The binder covers a mixed surface on the phage major tail protein of the TP901-1 family: one face of a helix, a neighboring strand, and loops that carry aromatic and acidic side chains. It is a 91-residue minibinder, and it lays its first and third helices across this patch.

Target sequence: MASKITGMKVKLYIKDAATGKVLAGQRNASLSRSAETIDATSKDTEGFWKESLQGFKEFSIDADGAFIESDEAYSILETAYVNSENVDVYLELPSGTKYEGNCTITDFSLDFPYDDLVTYSLSLRGSGALVVTTAAQA

Starting binder: SNDEGLTPKEKRRKKYKEFREEMKEMEKDAKKIKATGDKKKFKKFLKKNLKKLEKMLDYLNSIDDDDDEHLKNAKVGVKALMRRFNLELAQ

This is the structural model for those sequences.
């Protein structure tokens, strides 16, 4: 099973301790979630239908955008990438709902298009749980 | 007959494209060499390629064209990769 959350208004933040730093210039951010299925079919003289259960879950985050010199979130990512360290991140929806987790940085590439701004491409793989916090009620 | 060579701006744009290709290759090579764990080879690679990036930046800085957005973007890219390689050397 897999699901994906994406949109131009979904914002990826890179945490510095408890404070989130929005990754400037971001154009796209997406969250992908999936779970394994476990075959739980039991013997029953009445049926031959398969049964399944949900197994281990995983998540990943992809983002891209325009590179902004001196961006603080970029600096945190760059240092963590160079040092092979995990980062704490969250995605915030317009509703205020947050999807928060610890991630390894699997790719952090720059692209140097001749006729456009320098861009970044970021790939994160979840390490541990993805925590969902719903927006506070008005 | 006329000289059918590129205009000065076309030559610069070709140069920017060449730098782009070299920088993408540097990123790929840096990742590959770092993954081997050979710190001496990686340090040598970083120093060599920082010299190449410095030459790229010198060329770009020699161009006096405040309105060329391609030039500005090329400078940003070279500086960004130099920053990454300097961080790697500091490790």
């Amino acid at each position: 099973m897999a699901s994906k959350i994406t949109g131009m208004k979904v914002k990826l933040y890179i945490k510095d301790a408890a404070t989130g730093k929005v990754l400037a210039g971001q154009r796209n951010a997406s969250l992908s979630r999936s779970a394994e299925t476990i075959d739980a079919t039991s013997k029953d003289t009445e049926g031959f239908w398969k049964e399944s259960l949900q197994g281990f879950k995983e998540f990943s985050i992809d983002a891209d955008g325009a590179f902004i010199e001196s961006d603080e979130a970029y600096s945190i990512l760059e240092t963590a990438y160079v040092n092979s360290e995990n980062v704490d991140v969250y995605l915030e929806l317009p509703s205020g709902t947050k999807y928060e987790g610890n991630c390894t940085i699997t790719d952090f590439s720059l692209d140097f298009p001749y006729d456009d701004l320098v861009t970044y491409s970021l790939s994160l793989r979840g390490s541990g749980a993805l925590v969902v916090t719903t927006a506070a009620q008005a | 007959s006329n000289d059918e060579g590129l205009t000065p701006k076309e030559k610069r744009r070709k140069k920017y494209k060449e730098f782009r290709e070299e920088m993408k290759e540097m990123e790929k090579d840096a990742k590959k060499i770092k993954a081997t764990g050979d710190k001496k080879k990686f340090k040598k690679f970083l120093k060599k390629n920082l010299k190449k990036l410095e030459k790229m930046l010198d060329y770009l800085n020699s161009i006096d064209d405040d309105d060329d957005e391609h030039l500005k973007n090329a400078k940003v890219g070279v500086k960004a990769l130099m920053r990454r390689f300097n961080l790697e050397l500091a490790q």

All structures and changes in binding described here come from computation, and none has been measured. Each variant adds mutations to the best design so far, and the mutated residues always belong to the binder.

## Leucine at position 70

What does H70L do to helix 3, where His70 lies against target Tyr114 and Asp115 and hydrogen-bonds to the tyrosine's backbone? By the model, binding is about as likely as before. Leucine keeps only the Asp115 contact, which suggests that the hydrogen bond contributes little here. The starting design stays.

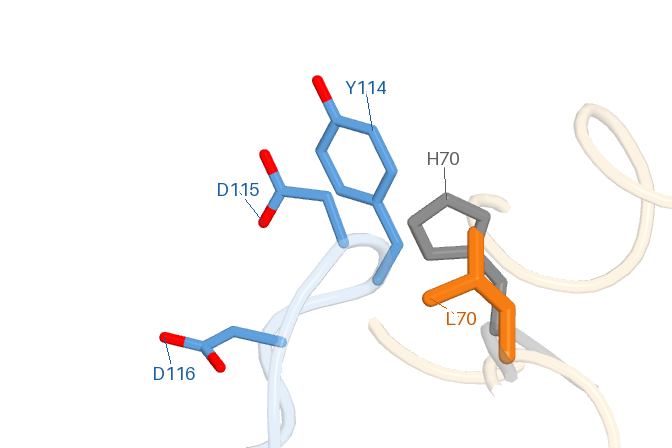
H70L is shown with the old side chain in gray, the new one in orange, and target Tyr114, Asp115 and Asp116 in blue. In every panel, a dashed line is a polar contact in that particular model; the discussion ignores those that don't recur across predictions.

## A ring at position 20

Binder Arg20, on helix 1, forms a salt bridge with target Asp111, hydrogen-bonds to the backbone of Phe112, and touches Phe112 and Pro113. How does R20F compare? The calculation has no real preference, so it is not kept. The ring contacts target Phe112, Pro113 and Tyr114, perhaps just offsetting the lost polar bonds.

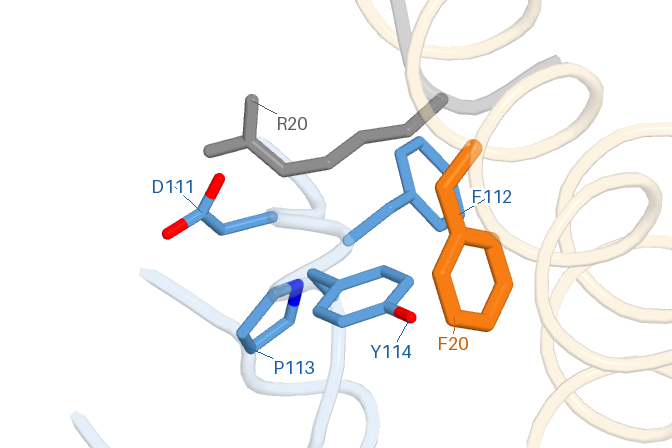
R20F is shown beside target Asp111, Phe112, Pro113 and Tyr114.

## Methionine at position 20

What if R20M replaces that same arginine, with its bonds to target Asp111 and Phe112? This variant is favored by the calculation and becomes the best design so far. Met20 simply rests against target Phe112. Since phenylalanine brings no gain, a flexible nonpolar chain may fit here better than either a charge or a rigid ring.

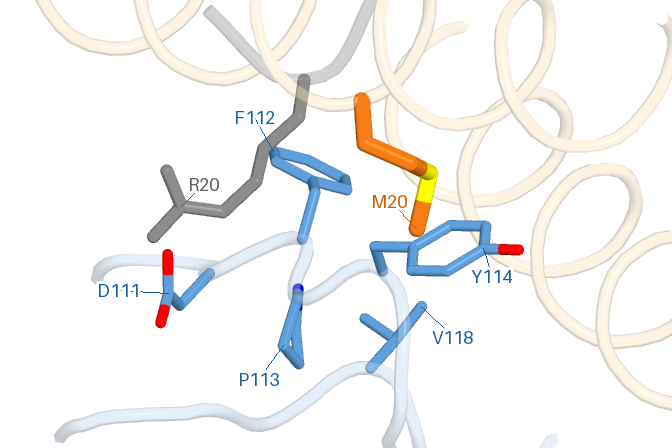
R20M appears with the target loop from Asp111 to Tyr114.

## Valine at position 31

Binder Lys31 pairs with target Asp107 and hydrogen-bonds to Ser109 on the same strand. Does K31V make a difference? Predicted binding hardly moves, and lysine stays. Valine loses both interactions and only grazes target Tyr81. Surface salt bridges compete with water, which may explain why this one seems dispensable.

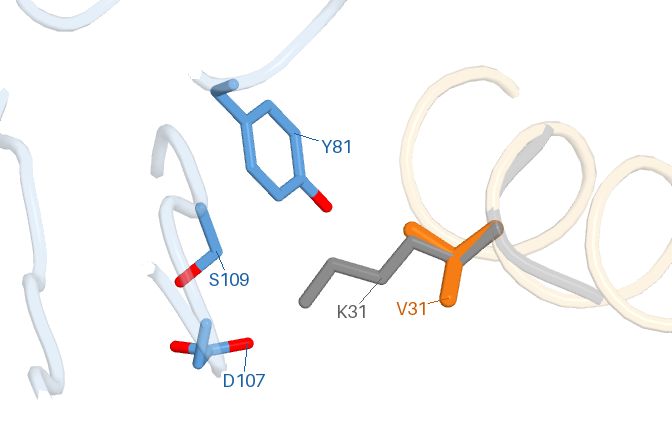
K31V is drawn with target Tyr81, Asp107 and Ser109.

## Aromatics at positions 83 and 84

On helix 3, Arg83 hydrogen-bonds to target Ser75. Its neighbor Arg84 forms a salt bridge with target Glu78, lies against Tyr81 and Phe108, and bonds to the latter's backbone. What happens with R83Y and R84F together? The variant is far less likely to bind, by the model, and is dropped. Neither ring can be placed reliably, so there are no new contacts to interpret. Losing both positive charges near an acidic residue is one possible cause.

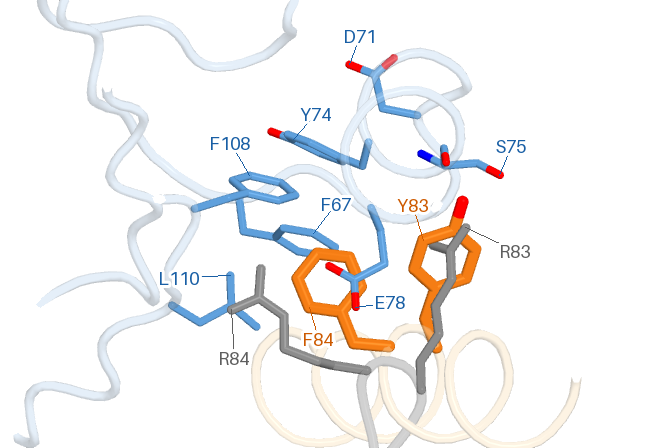
R83Y and R84F are shown near target Tyr74, Ser75, Glu78 and Phe108.

## Positions 27 and 73

Binder Glu27 touches target Ser109 and hydrogen-bonds to the Leu110 backbone, while binder Asn73 brushes target Asp116, Leu117 and Val118. How do E27Q and N73R fare? The calculation favors the pair, and both carry forward.

Gln27 keeps the backbone bond and adds packing against target Leu110, and Arg73 settles against target Asp116 and Leu117. Binder Arg83 also gains a salt bridge to target Glu78. Both mutations make the binder more positive, which may suit this acidic surface, though their effects cannot be separated.

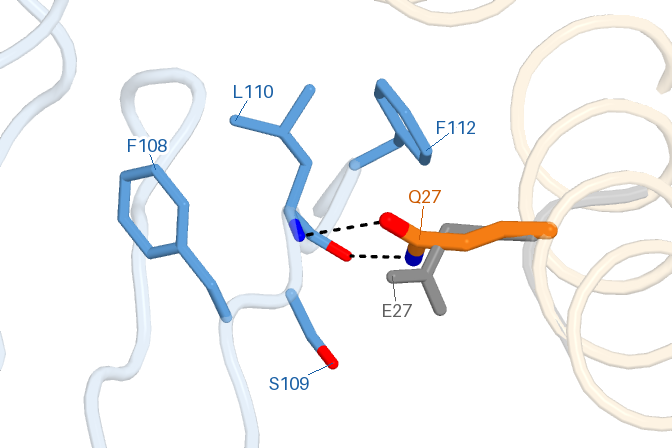
E27Q is shown with target Phe108, Ser109, Leu110 and Phe112.

## Positions 82, 84 and 88

What comes of combining M82K, R84M and E88F? Met82 has no consistent target contact, Arg84 bonds to target Glu78 and Phe108, and Glu88 touches target Val82. The model finds binding about equally likely, so none is kept.

Lys82 still makes no lasting contact. Met84 lies against target Glu78, Tyr81 and Phe108, and Phe88 against target Tyr81 and Val82. Nonpolar packing may be making up for the lost polar bonds.

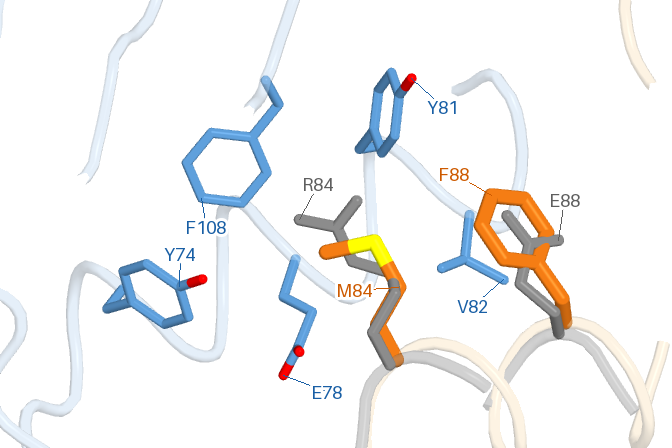
R84M and E88F appear with target Glu78, Tyr81, Val82 and Phe108.

## Positions 13, 73 and 76

Binder Arg13 touches target Tyr114, Arg73 meets target Asp116 and Leu117, and Val76 sits against target Phe67, Glu69 and Val118. What follows from R13E, V76T and the reversal R73N? By the model, this variant is more likely to bind, and it becomes the best design so far.

Glu13 adds a hydrogen bond to target Tyr114, Asn73 bonds to the backbone of target Asp116, and Thr76 stays against target Phe67 and Val118. The new bonds may explain the gain, but no single mutation can be credited.

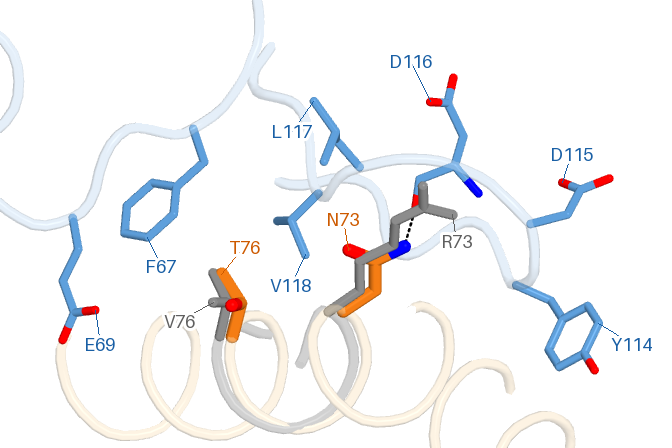
R73N and V76T are drawn with target Phe67, Glu69, Asp116, Leu117 and Val118.

## Positions 13, 23 and 88

Binder Glu13, Met23 and Glu88 contact target Tyr114, Phe112 and Val82, respectively. What is the effect of E13D, M23F and E88D? The set is strongly disfavored by the calculation and discarded. Both aspartates keep their partners, and Phe23 reaches target Leu110 as well as Phe112. Binder Lys17 and Lys24 lose their packing on the target loop, so the ring may displace its neighbors, but other contacts form and the cause remains unclear.

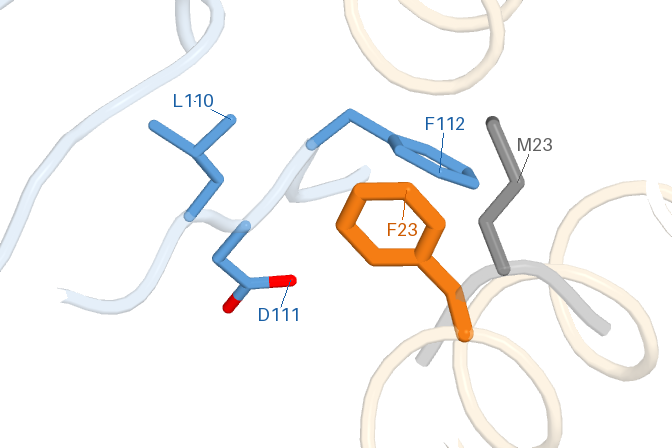
M23F is shown beside target Leu110, Asp111 and Phe112.

## Tyrosine at position 34

Binder Lys34 hydrogen-bonds to the backbone of target Val82. Does K34Y shift the prediction? It stays essentially level, and lysine is retained. Tyrosine gives up the bond and only skims target Ser84, suggesting that this position contributes little.

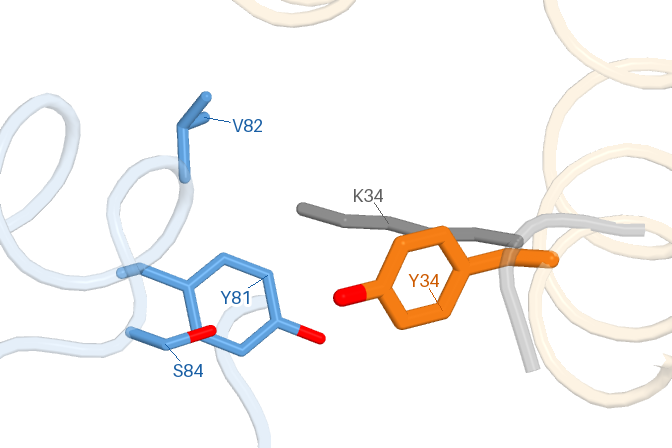
K34Y appears near target Tyr81, Val82 and Ser84.

## A ring at position 81

How does L81F fare where binder Leu81 rests on target Phe112? The model makes this variant less likely to bind, so leucine stays. The ring touches both Leu110 and Phe112 of the target, while binder Tyr16 loses contact with target Tyr114. The extra bulk may disturb an already close fit.

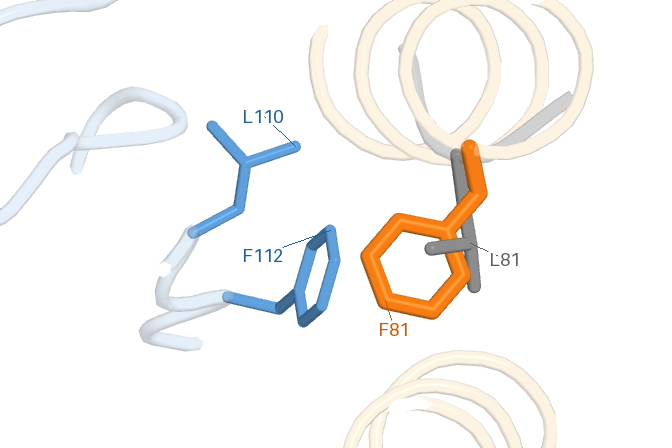
L81F is drawn with target Leu110 and Phe112.

## Positions 27 and 84

Binder Gln27 bonds to the backbone of target Leu110, and Arg84 now bonds to target Tyr74, Glu78 and Phe108. What do Q27M and R84Y change? The calculation neither favors nor disfavors them, and they are left behind. Met27 touches only target Ser109, while Tyr84 lies along target Glu78, Tyr81 and Val82. That packing may compensate for the missing bonds.

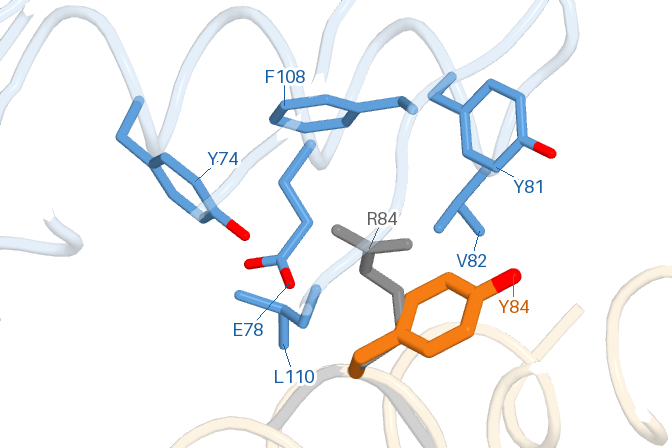
R84Y is shown with target Tyr74, Glu78, Tyr81 and Val82.

## Glutamate at position 81

What happens when L81E puts a charge in place of the leucine touching target Phe112? Binding becomes far less likely, by the model, and the mutation is rejected. Glutamate makes only glancing contact with the ring. The likely cost is lost nonpolar packing, together with the penalty for shielding a charge from water.

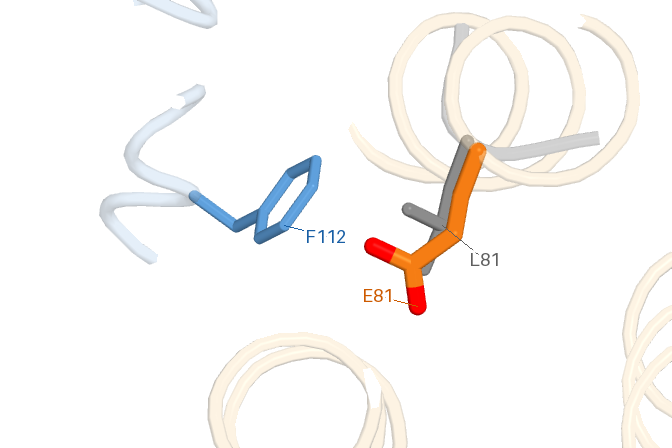
L81E appears beside target Phe112.

## Positions 84, 87 and 88

Binder Arg84 and Leu87 both meet target Glu78, while Leu87 and Glu88 touch target Val82. How does the model respond to R84F, L87I and E88I? It finds the variant much less likely to bind, and none is kept.

The isoleucines preserve the old contacts, and Phe84 lies on the target helix without arginine's polar bonds. Binder Lys31 and Lys34 also lose hydrogen bonds. Yet tyrosine at 84 makes the same contacts in a tolerated variant, so contacts alone do not explain this drop.

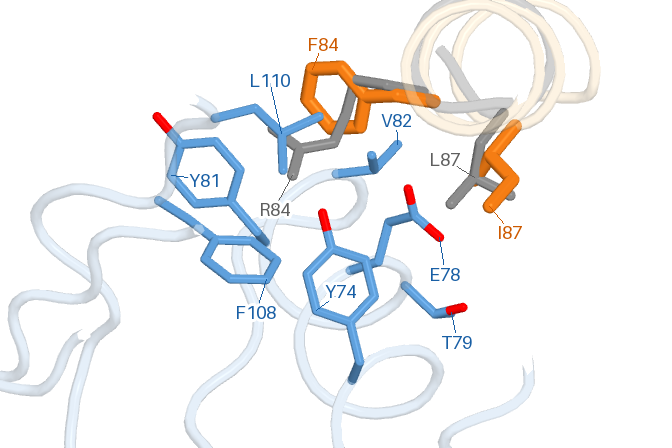
R84F and L87I are drawn with target Glu78, Thr79, Tyr81 and Val82.

## Positions 23, 84 and 88

With Met23 on target Phe112, Arg84 paired with target Glu78 and Glu88 on target Val82, what do M23L, R84Q and E88I bring? The calculation heavily disfavors them, and the design stays as it is. Leu23 and Ile88 keep their partners, but Gln84 scarcely reaches target Glu78. Losing arginine's bonds without replacement packing may hurt. So may Ile88, shared with the previous variant, since its branched side chain could fit the helix less well.

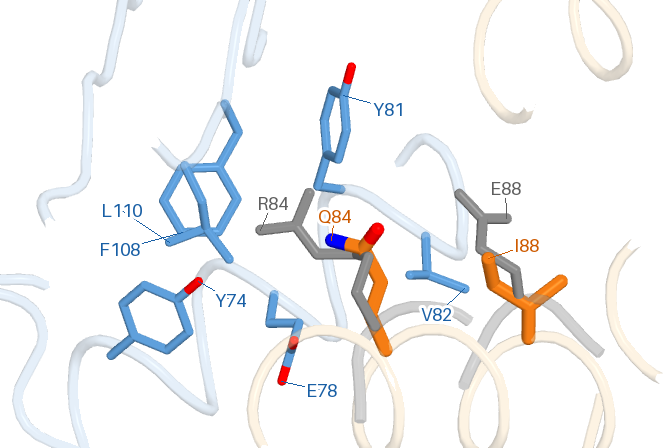
R84Q and E88I are shown near target Glu78, Tyr81 and Val82.

## Positions 27 and 91

Binder Gln27 bonds to the backbone of target Leu110, and the terminal Gln91 touches target Val82 and bonds to Asn83. Do Q27M and Q91K matter? The modelled likelihood of binding is much the same, so both glutamines stay. Met27 again loses the backbone bond, while Lys91 makes one to target Val82. The effects may be small or may cancel.

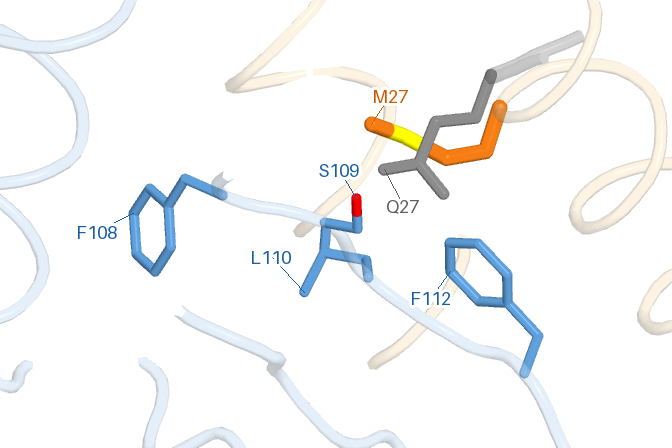
Q27M appears with target Phe108, Ser109, Leu110 and Phe112.

## Positions 70, 76 and 91

Binder His70 bonds to target Tyr114, Thr76 sits against target Phe67 and Val118, and Gln91 bonds to target Asn83. Where do H70M, T76F and Q91T lead? This variant is far less likely to bind, by the model, and is set aside.

Met70 still touches target Tyr114, Phe76 trades its old partners for target Glu69, and Thr91 almost loses contact. Binder Glu13 and Tyr16 also let go of target Tyr114. The ring may be too large for its site, although it is not tested alone.

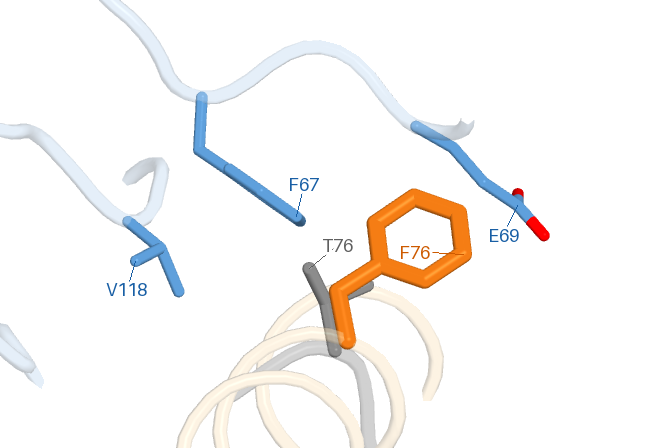
T76F is shown with target Phe67, Glu69 and Val118.

## What this target wants

The best design overall carries R13E, R20M, E27Q and V76T, and by the model it is far more likely to bind than the starting binder.

Its sequence: SNDEGLTPKEKREKKYKEFMEEMKEMQKDAKKIKATGDKKKFKKFLKKNLKKLEKMLDYLNSIDDDDDEHLKNAKTGVKALMRRFNLELAQ

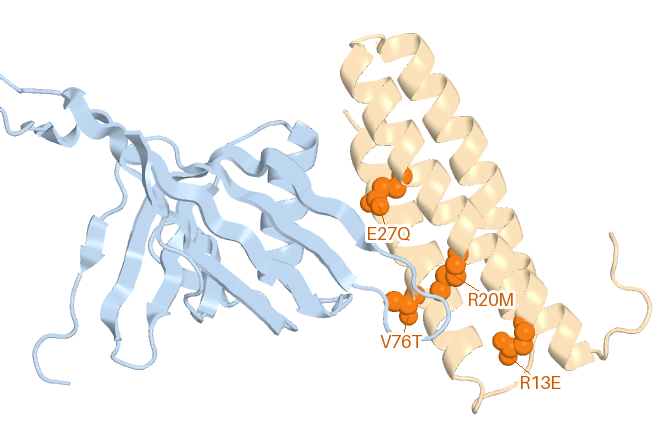
The final complex shows the target in pale blue and the binder in pale orange, with side chains that differ from the start as orange spheres.

The predictions favor a nonpolar center around target Phe112, formed by binder Met20, Met23 and Leu81. Single mutations give the clearest evidence: methionine is preferred to arginine at 20, where phenylalanine adds nothing, and leucine is preferred to phenylalanine and especially glutamate at 81.

Around that center, the favored design uses polar side chains. Glu13 meets target Tyr114, Gln27 and Asn73 bond to the target backbone, and a small Thr76 sits against target Phe67 and Val118. Binder Arg83 and Arg84 pair with target Glu78, although methionine and tyrosine at 84 are tolerated in the combinations tried. Positions 31, 34 and 70 each accept a substitution with little predicted change.

Above all, the predictions argue against a negative charge or extra bulk at 81. With less certainty, because these mutations come in groups, they also disfavor phenylalanine at 23, 76 or 84, isoleucine at 88, and replacing Arg83 and Arg84 together.